The target is a phosphohydrolase from a Planctomycetota bacterium, possibly one domain of it: MTPSDTILIDLTRRYCEPHRRYHTIEHVADMLWRGRSLALSTEQILAIWYHDAIYEIPGQDNEARSAELAHEQLTAAGLDSRSVERVVSMVLDTKSHVASSDEARVVIDLDLASLAFEEEAFLVNTAKIREEYGIIEDEAFAIGQLAMLDRFLERERIYQSEWGEPLEERARHNLRCLRERNPAWIAQNTD

The starting binder is a nanobody, numbered sequentially rather than by an antibody scheme: QVQLQESGGGLVQPGGSLRLSCAASGSISSRNATGWYRQTPGNQRELVATIVSEESIFYADSLKGRFTISRENAENTVYLQMNSLKPEDTAIYYCKYFNIISDYLPEPYWGQGTQVTVSS

Modelled complex:
Amino acid sequence: MTPSDTILIDLTRRYCEPHRRYHTIEHVADMLWRGRSLALSTEQILAIWYHDAIYEIPGQDNEARSAELAHEQLTAAGLDSRSVERVVSMVLDTKSHVASSDEARVVIDLDLASLAFEEEAFLVNTAKIREEYGIIEDEAFAIGQLAMLDRFLERERIYQSEWGEPLEERARHNLRCLRERNPAWIAQNTD
Amino acid sequence: QVQLQESGGGLVQPGGSLRLSCAASGSISSRNATGWYRQTPGNQRELVATIVSEESIFYADSLKGRFTISRENAENTVYLQMNSLKPEDTAIYYCKYFNIISDYLPEPYWGQGTQVTVSS
Repeated sequence: MTPSDTILIDLTRRYCEPHRRYHTIEHVADMLWRGRSLALSTEQILAIWYHDAIYEIPGQDNEARSAELAHEQLTAAGLDSRSVERVVSMVLDTKSHVASSDEARVVIDLDLASLAFEEEAFLVNTAKIREEYGIIEDEAFAIGQLAMLDRFLERERIYQSEWGEPLEERARHNLRCLRERNPAWIAQNTD
Repeated sequence: QVQLQESGGGLVQPGGSLRLSCAASGSISSRNATGWYRQTPGNQRELVATIVSEESIFYADSLKGRFTISRENAENTVYLQMNSLKPEDTAIYYCKYFNIISDYLPEPYWGQGTQVTVSS
């Protein structure tokens, strides 16, 4: 079994973990499928595979731990140190969803592509995320969701690549609609 | 771990004003939200006001226009300005701080509570 086979098997097993609802193998597959005609580099493809490889709930440093896993496994597999550092950097960027390099822009935008899905698919994904975070009480989850929505909506641009630019309007529409469904928002704005 | 310091409570006459503060320190995330709650004996804590962001500020309906929540980011402090106080505002006031460490994952912390008494 080659080092590449071993990595693929490990990552596939991680993305099939039973606690995952949204951050599953389907999420990774969707990013790769949508990016299939973009001539993604090996490093960009690896970053997509690694970016949620560790996804614990509750967890404070999933992106950093995923980057550390990438560093460890790719170094051991003989990938050169510059390529390893590029993958690590792109994985770390998925925490804030702000690209620190030109090559990271489309990786981050692929990660955020689901924000621009058709409304029903978008809402199904939000329900999967709520289920993943089932241990978090409703009030706390509503507050965290509002903070996340406001973080994206206050940006001048959610998407940072040419590929992502056409997604902007639909994503903002979906995020505003989700905010209007949030219990904390409803309680203030319907009285 | 986050530490909260509440202050500003006390005794005031009807129609008076008080300013409560909730200062957060320790392992503070750059993203946070704060709510003020109040509790009278024999009742559950009720929401007074919440600030999530400049765009998401909420008040209990019965308190609109009398109470104002604001945030001073440089000092990690949230204030509750209470004006036109009435005897029914007498309660223990609690801040609840949400340290938001990642999307969807706030860590809640409660302040110790401060007594507000509105009495002639």

The site is mostly helical. The binder's CDR2 lies along target I143, L146, A147 and D150 and reaches A184, W185 and Q188. CDR3 covers target I129, Y133, F141, M148 and the P58–Q60 loop, and forms salt bridges with target E139 and R151. Every structure and outcome here is a computational prediction about the interface, not a measurement. Each trial mutates the best design so far, called the parent.

Trial 1 changes I to V at position 57 and P to Q at position 106. I57 makes a backbone hydrogen bond to target Q188, and P106 rests on target A140 and G144. Against the parent, predicted binding is far weaker. No reliable pose emerges, so the cause is uncertain, though a long polar glutamine may fit poorly against such small residues.

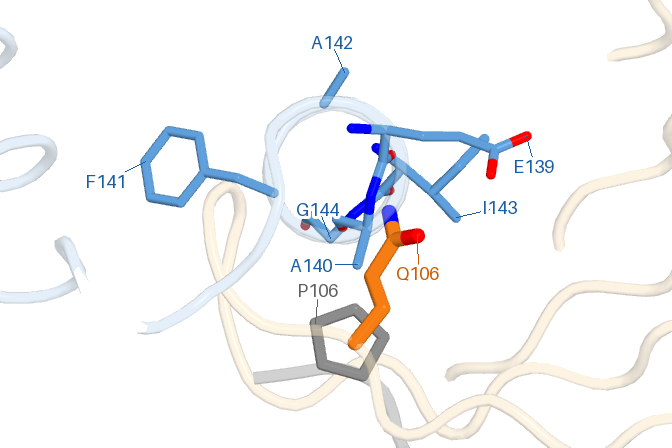
P to Q at position 106, laid onto the parent's pose near target A140 and G144, with the old side chain gray, the new one orange and target residues blue. Each close-up shows one of several predicted models, with close polar atoms joined by dashes; the text goes by what most predictions agree on, which may be fewer bonds.

Trial 2 changes F to I at position 58, which contacts target A184 and Q188, and P to A at position 106, over target A140 and G144. Grafting these onto the parent improves its predicted grip, and both are carried forward. I58 packs against target A184 and W185, while A106 meets target I143. The smaller nonpolar side chains may seat better, although the hydrogen bonds from binder I57 and E107 disappear. Neither mutation can be credited alone.

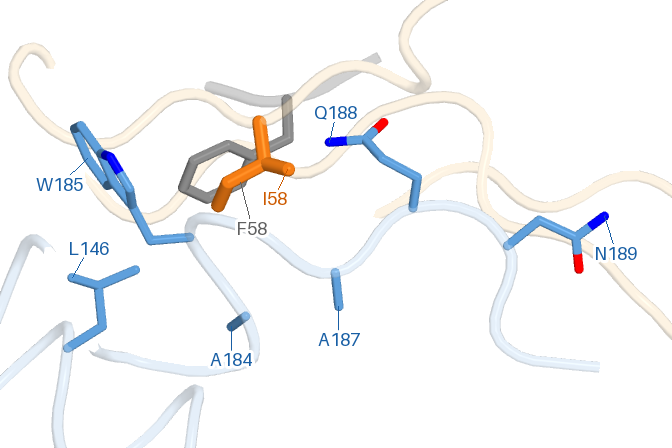
F to I at position 58, near target A184, W185 and Q188.

Trial 3 changes S to T at position 53, a hydrogen-bond partner of target D150, and L to G at position 105, which lies against target P58 and I136. Following these mutations, the binder is predicted to bind about as strongly as before, and the parent stays. T53 keeps the hydroxyl and its bond. G105 only grazes target Y133, suggesting that the leucine's packing is dispensable or offset elsewhere.

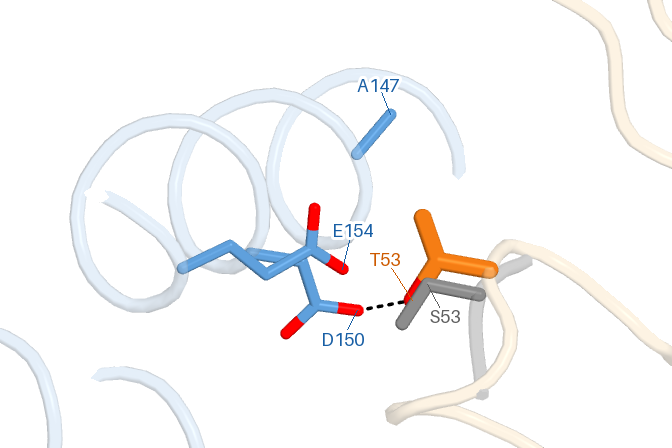
S to T at position 53, beside target A147, D150 and E154.

Trial 4 changes E to R at position 55 and N to E at position 99. E55 brushes target D150, E154, R179 and W185, while N99 has no stable contact. The variant's predicted grip is hardly tighter or looser than before, so neither mutation is kept. R55 hydrogen-bonds to the backbone of target L153 but approaches the like-charged R179, and these effects may cancel. E99 stays off the target.

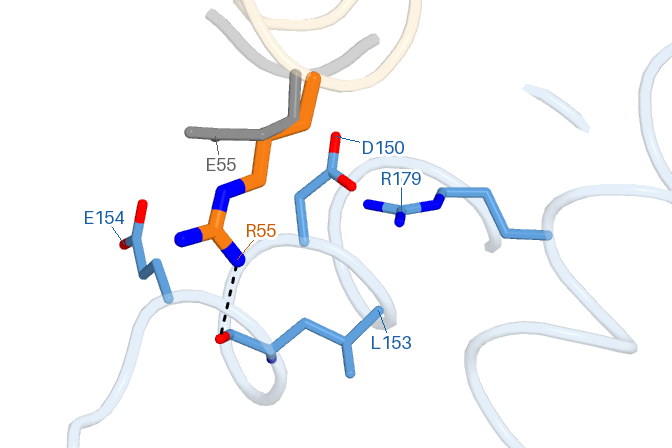
E to R at position 55, among target D150, L153, E154 and R179.

Trial 5 changes E to R at position 55, still lightly touching the target around D150, and E to L at position 107, which has no stable contact. Against the parent, predicted binding is stronger, and this variant becomes the parent. R55 packs along target D150, L153 and R179, with a backbone hydrogen bond to R179, and binder S56 also bonds to R179. L107 makes no lasting contact. Removing a negative charge near target D150 and E154 plausibly helps, but trial 4 shows that R55 does not guarantee a gain.

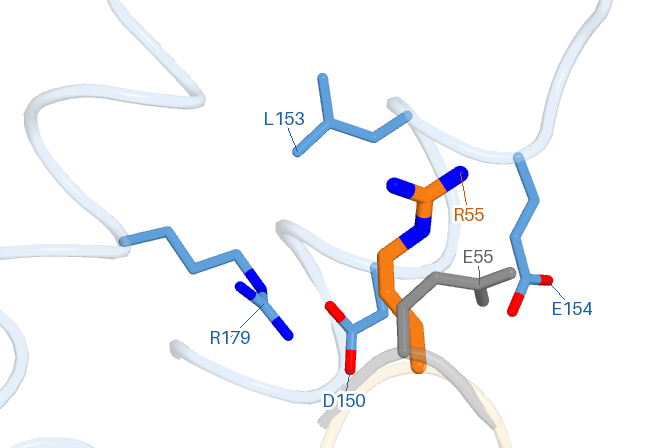
E to R at position 55, with target D150, L153, E154 and R179.

Trial 6 changes S to T at position 53, bonded to target D150, and I to L at position 101, resting on target Q60. Grafting these onto the parent leaves its predicted grip essentially unchanged, and they are not retained. Both new residues reproduce the old contacts, probably because the hydroxyl and the aliphatic bulk are preserved.

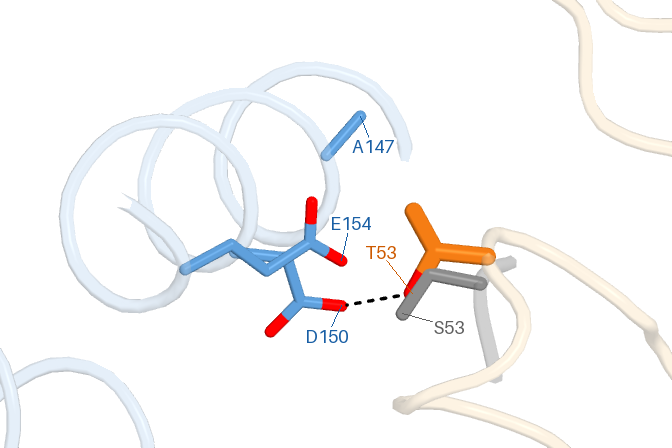
S to T at position 53, next to target A147, D150 and E154.

Trial 7 changes S to D at position 102, which grazes target G59, and D to P at position 103, which contacts target M148 and pairs with R151. The binder is then predicted to bind more weakly, and the parent stands. D102 gains a hydrogen bond to target Y133, and P103 still touches M148, but the salt bridge is gone. That loss is a likely cause, along with binder R55 leaving its packing partners.

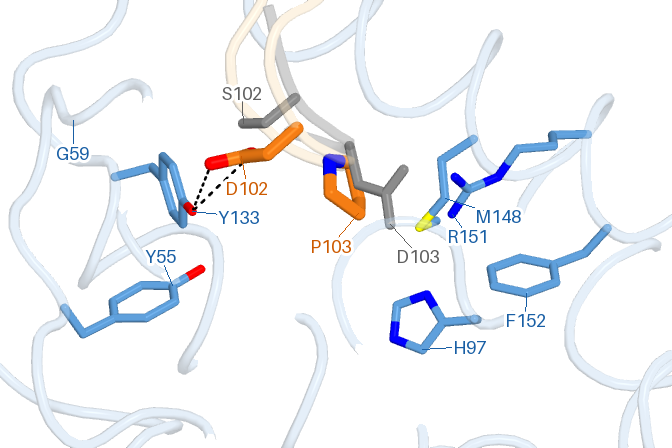
S to D at position 102 and D to P at position 103, near target G59, Y133, M148 and R151.

Trial 8 changes K to H at position 96, which forms a salt bridge with target E139, and I to M at position 100, in slight contact with target A147. The variant's predicted grip is far looser, and it is discarded. No pose can be trusted. Histidine is shorter than lysine and mostly uncharged, so a broken salt bridge is plausible, although M100 may contribute.

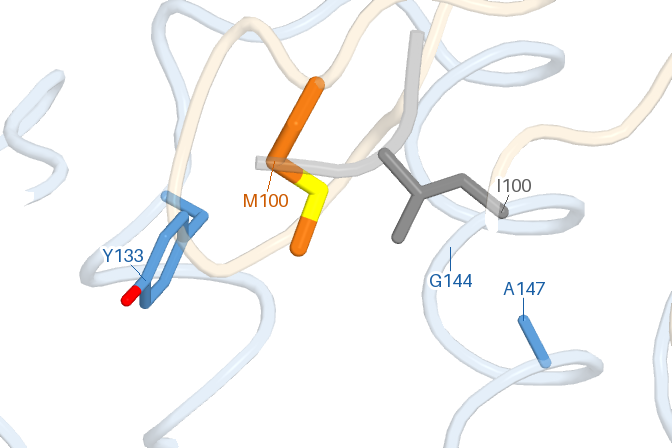
I to M at position 100, laid onto the parent's pose near target Y133, G144 and A147.

Trial 9 changes I to D at position 58, on target A184 and W185, and Y to Q at position 104, amid target I129, Y133, F141 and M148. Against the parent, predicted binding is far weaker, and neither mutation is kept. The binder adopts a different pose, with D58 off the target and Q104 against target T126 and I129, hydrogen-bonding to the former. Placing polar groups on two hydrophobic patches probably undermines the original arrangement.

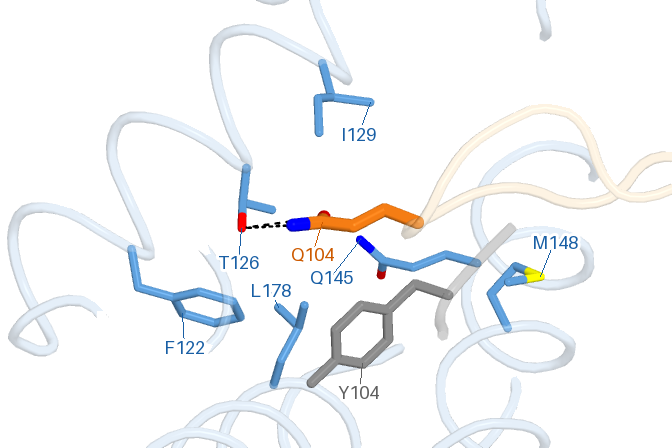
Y to Q at position 104, with the parent laid onto the variant's pose near target T126 and I129.

Trial 10 changes N to Y at position 32, which has no stable contact, and R to E at position 55, which lies along target D150, L153 and R179. Grafting these onto the parent loosens its predicted grip, so the parent remains. Y32 finds no partner, E55 only skims target R179 and W185, and binder I58 loses W185. This supports a preference for arginine over glutamate here, without isolating it.

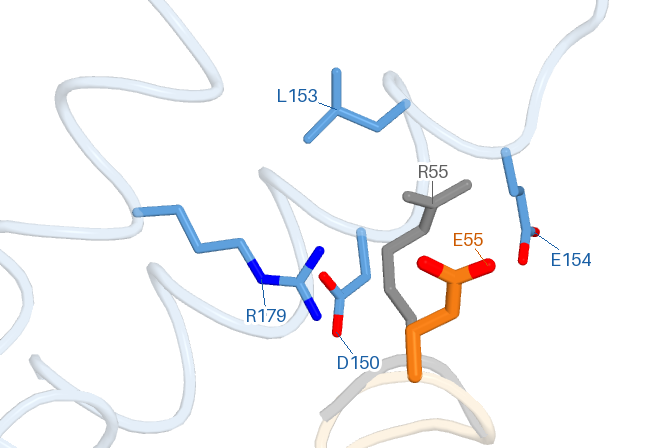
R to E at position 55, near target D150, L153, E154 and R179.

Trial 11 changes I to V at position 57, lightly touching target W185, and F to Y at position 98, against target E139, A140 and I143. The binder is predicted to bind about as strongly as before, and the parent is retained. Y98 keeps the ring's packing on A140 and I143 and adds a hydrogen bond to E139, with no net gain. V57 grazes target Q188. Its tolerance here points toward Q106 as the problem in trial 1, although the parents differ.

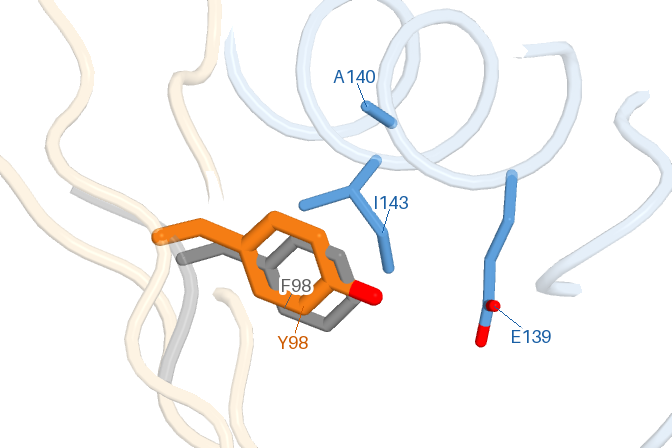
F to Y at position 98, beside target E139, A140 and I143.

Trial 12 changes I to P at position 100 and S to M at position 102, which brush target A147 and G59, respectively. The variant's predicted grip is far looser, and it is dropped. The pose shifts, bringing P100 to target A121 and V124 and M102 to target E26. Since the old contacts are slight, an altered CDR3 shape, perhaps imposed by proline, is the likelier explanation.

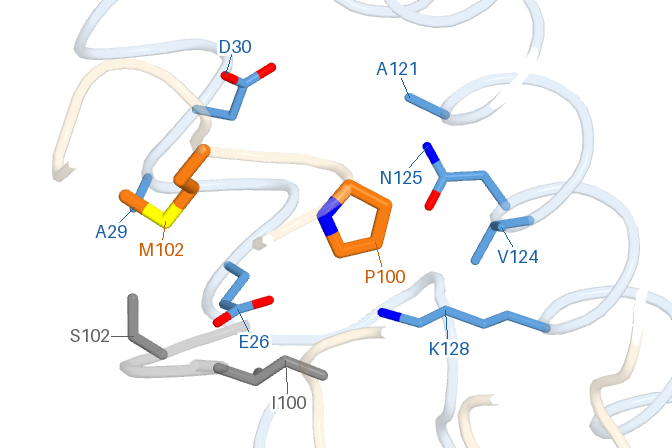
I to P at position 100 and S to M at position 102, with the parent laid onto the variant's pose near target E26, A121 and V124.

Trial 13 changes I to Y at position 58, on target A184 and W185, and A to P at position 106, which skims target I136, A140 and G144. Against the parent, predicted binding is far weaker, so both are set aside. P106 regains its original packing, but Y58 only grazes target A184 and Q188, and binder R55 loses several contacts. The bulky ring may displace CDR2, consistent with trial 2, though both trials also alter position 106.

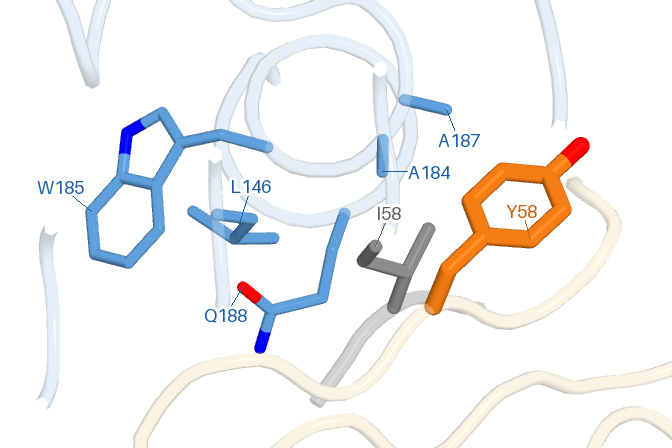
I to Y at position 58, near target A184, W185 and Q188.

Trial 14 changes R to Y at position 31, which lies against target R151 despite their like charges, and A to V at position 33, just touching target I143. Grafting these onto the parent greatly loosens its predicted grip, and the parent stays. Removing a like-charge pair might seem helpful, but no dependable pose results, leaving no contacts to explain the loss.

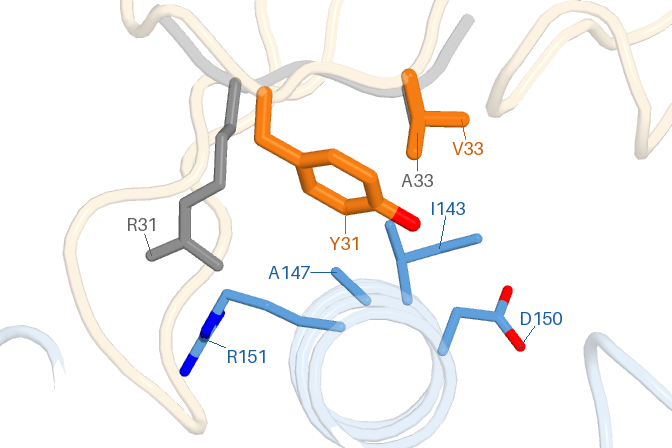
R to Y at position 31 and A to V at position 33, near target I143 and R151.

Trial 15 changes V to Y at position 52, on target L146 and A147, and Y to M at position 104, among target I129, Y133, F141 and M148. The binder is then predicted to bind more weakly, and neither is kept. In a shifted pose, M104 retains much of the hydrophobic patch and bonds backbone to backbone with target G144. Y52 moves to target I143 and Q188, and binder S53 loses D150, suggesting that the larger ring pushes CDR2 away.

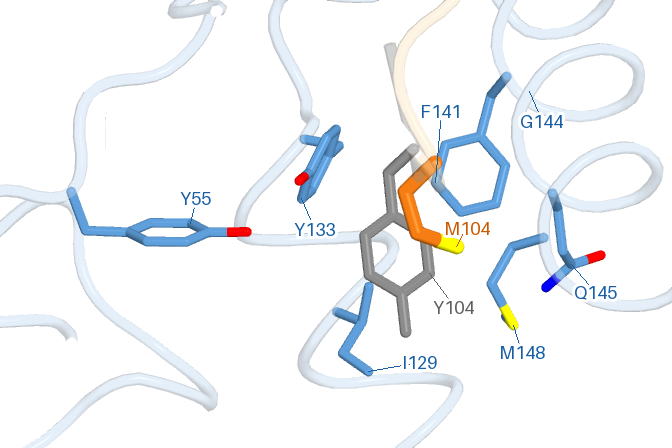
Y to M at position 104, among target Y133, F141, G144 and M148.

Trial 16 changes S to D at position 53, hydrogen-bonded to target D150, and I to V at position 101, against target Q60. The variant's predicted grip is far looser, and the parent holds. V101 keeps its contact, whereas D53 loses D150 and only brushes target A147. Repulsion between the two aspartates is the likely reason.

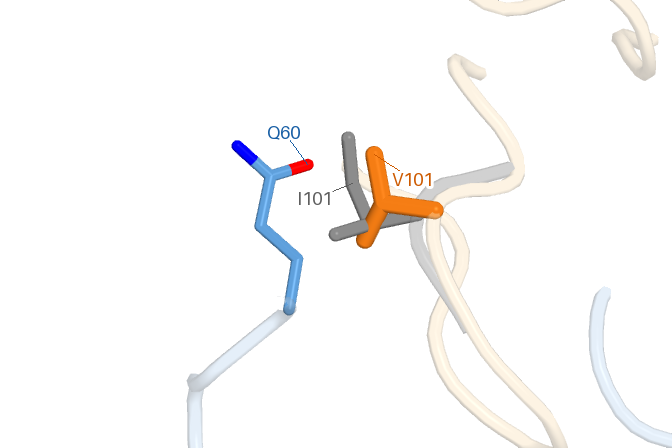
I to V at position 101, beside target Q60.

Trial 17 changes A to Y at position 33, which grazes target I143, and A to V at position 106, close to target I136, A140 and G144. Against the parent, predicted binding is far weaker, and neither is retained. Both new residues pack on I143, and Y33 hydrogen-bonds to target Q188, but the pose shifts and binder V52 leaves L146 and A147. The added bulk probably prevents close approach to this helix.

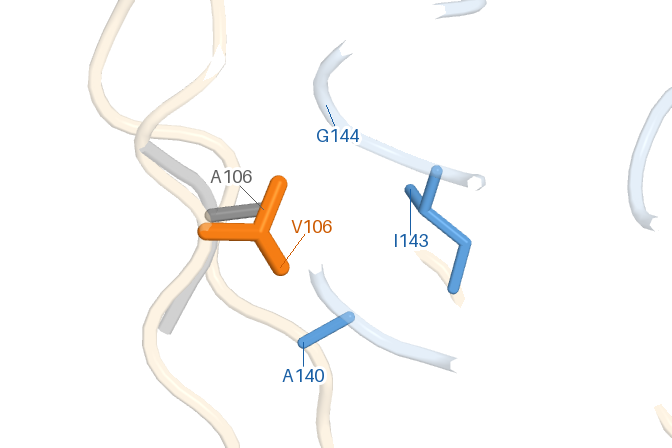
A to V at position 106, near target A140, I143 and G144.

Trial 18 changes S to D at position 53, bonded to target D150, and R to M at position 55, along target D150, L153 and R179. Grafting these onto the parent greatly loosens its predicted grip, and the parent is unchanged. D53 has no stable contact, M55 only skims target E154, and binder S56 and I58 also lose contacts. The resemblance to trial 16 again implicates an acid facing D150, leaving methionine's share unclear.

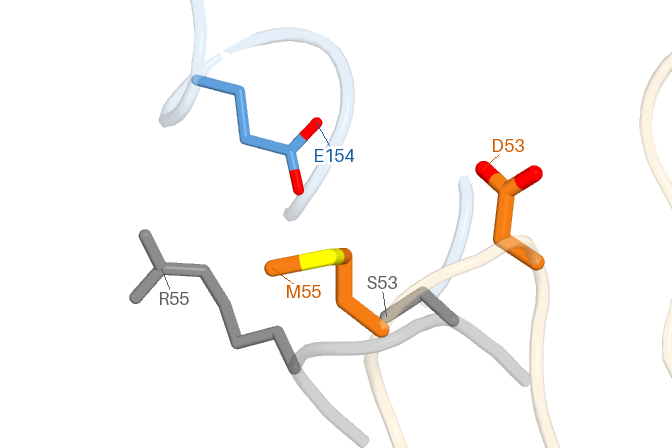
S to D at position 53 and R to M at position 55, with the parent laid onto the variant's pose near target E154.

The best design overall comes from trial 5 and carries E to R at position 55, F to I at 58, P to A at 106 and E to L at 107. It has a confidently modelled interface and is predicted to bind better than the start: QVQLQESGGGLVQPGGSLRLSCAASGSISSRNATGWYRQTPGNQRELVATIVSERSIIYADSLKGRFTISRENAENTVYLQMNSLKPEDTAIYYCKYFNIISDYLALPYWGQGTQVTVSS

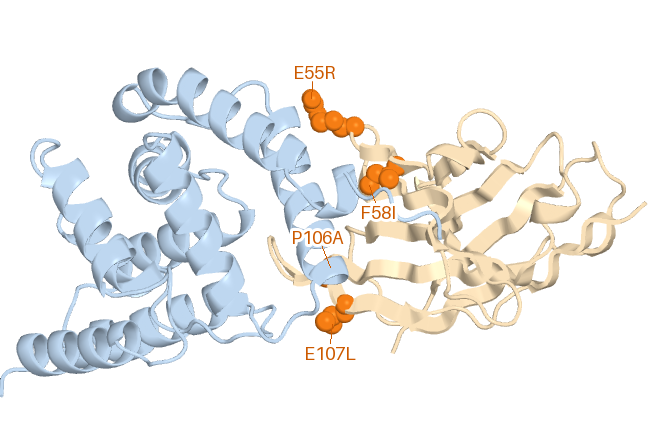
The final complex, with the target pale blue, the binder pale orange and the side chains that differ from the start as orange spheres.

With the caution that mutations come in pairs, the predictions favor a binder that combines hydrophobic packing with matched charges. In CDR3, they favor a large hydrophobic residue, preferably tyrosine, at position 104 for target I129, Y133, F141 and M148, and phenylalanine or tyrosine at 98 over target I143. Binder K96 and D103 supply the opposite charges for target E139 and R151. In CDR2, they favor a small hydroxyl residue at 53 for target D150, arginine at 55, and compact aliphatic residues at 52 and 58 for target L146, A147, A184 and W185. Positions 57, 101 and 105 appear more forgiving.

The predictions argue against acids at binder positions 53, 55 and 58, loss of either salt bridge, and proline at 100 or 103. They also disfavor added bulk at 33, 52, 58 and 106, where a new contact can come at the expense of the overall fit.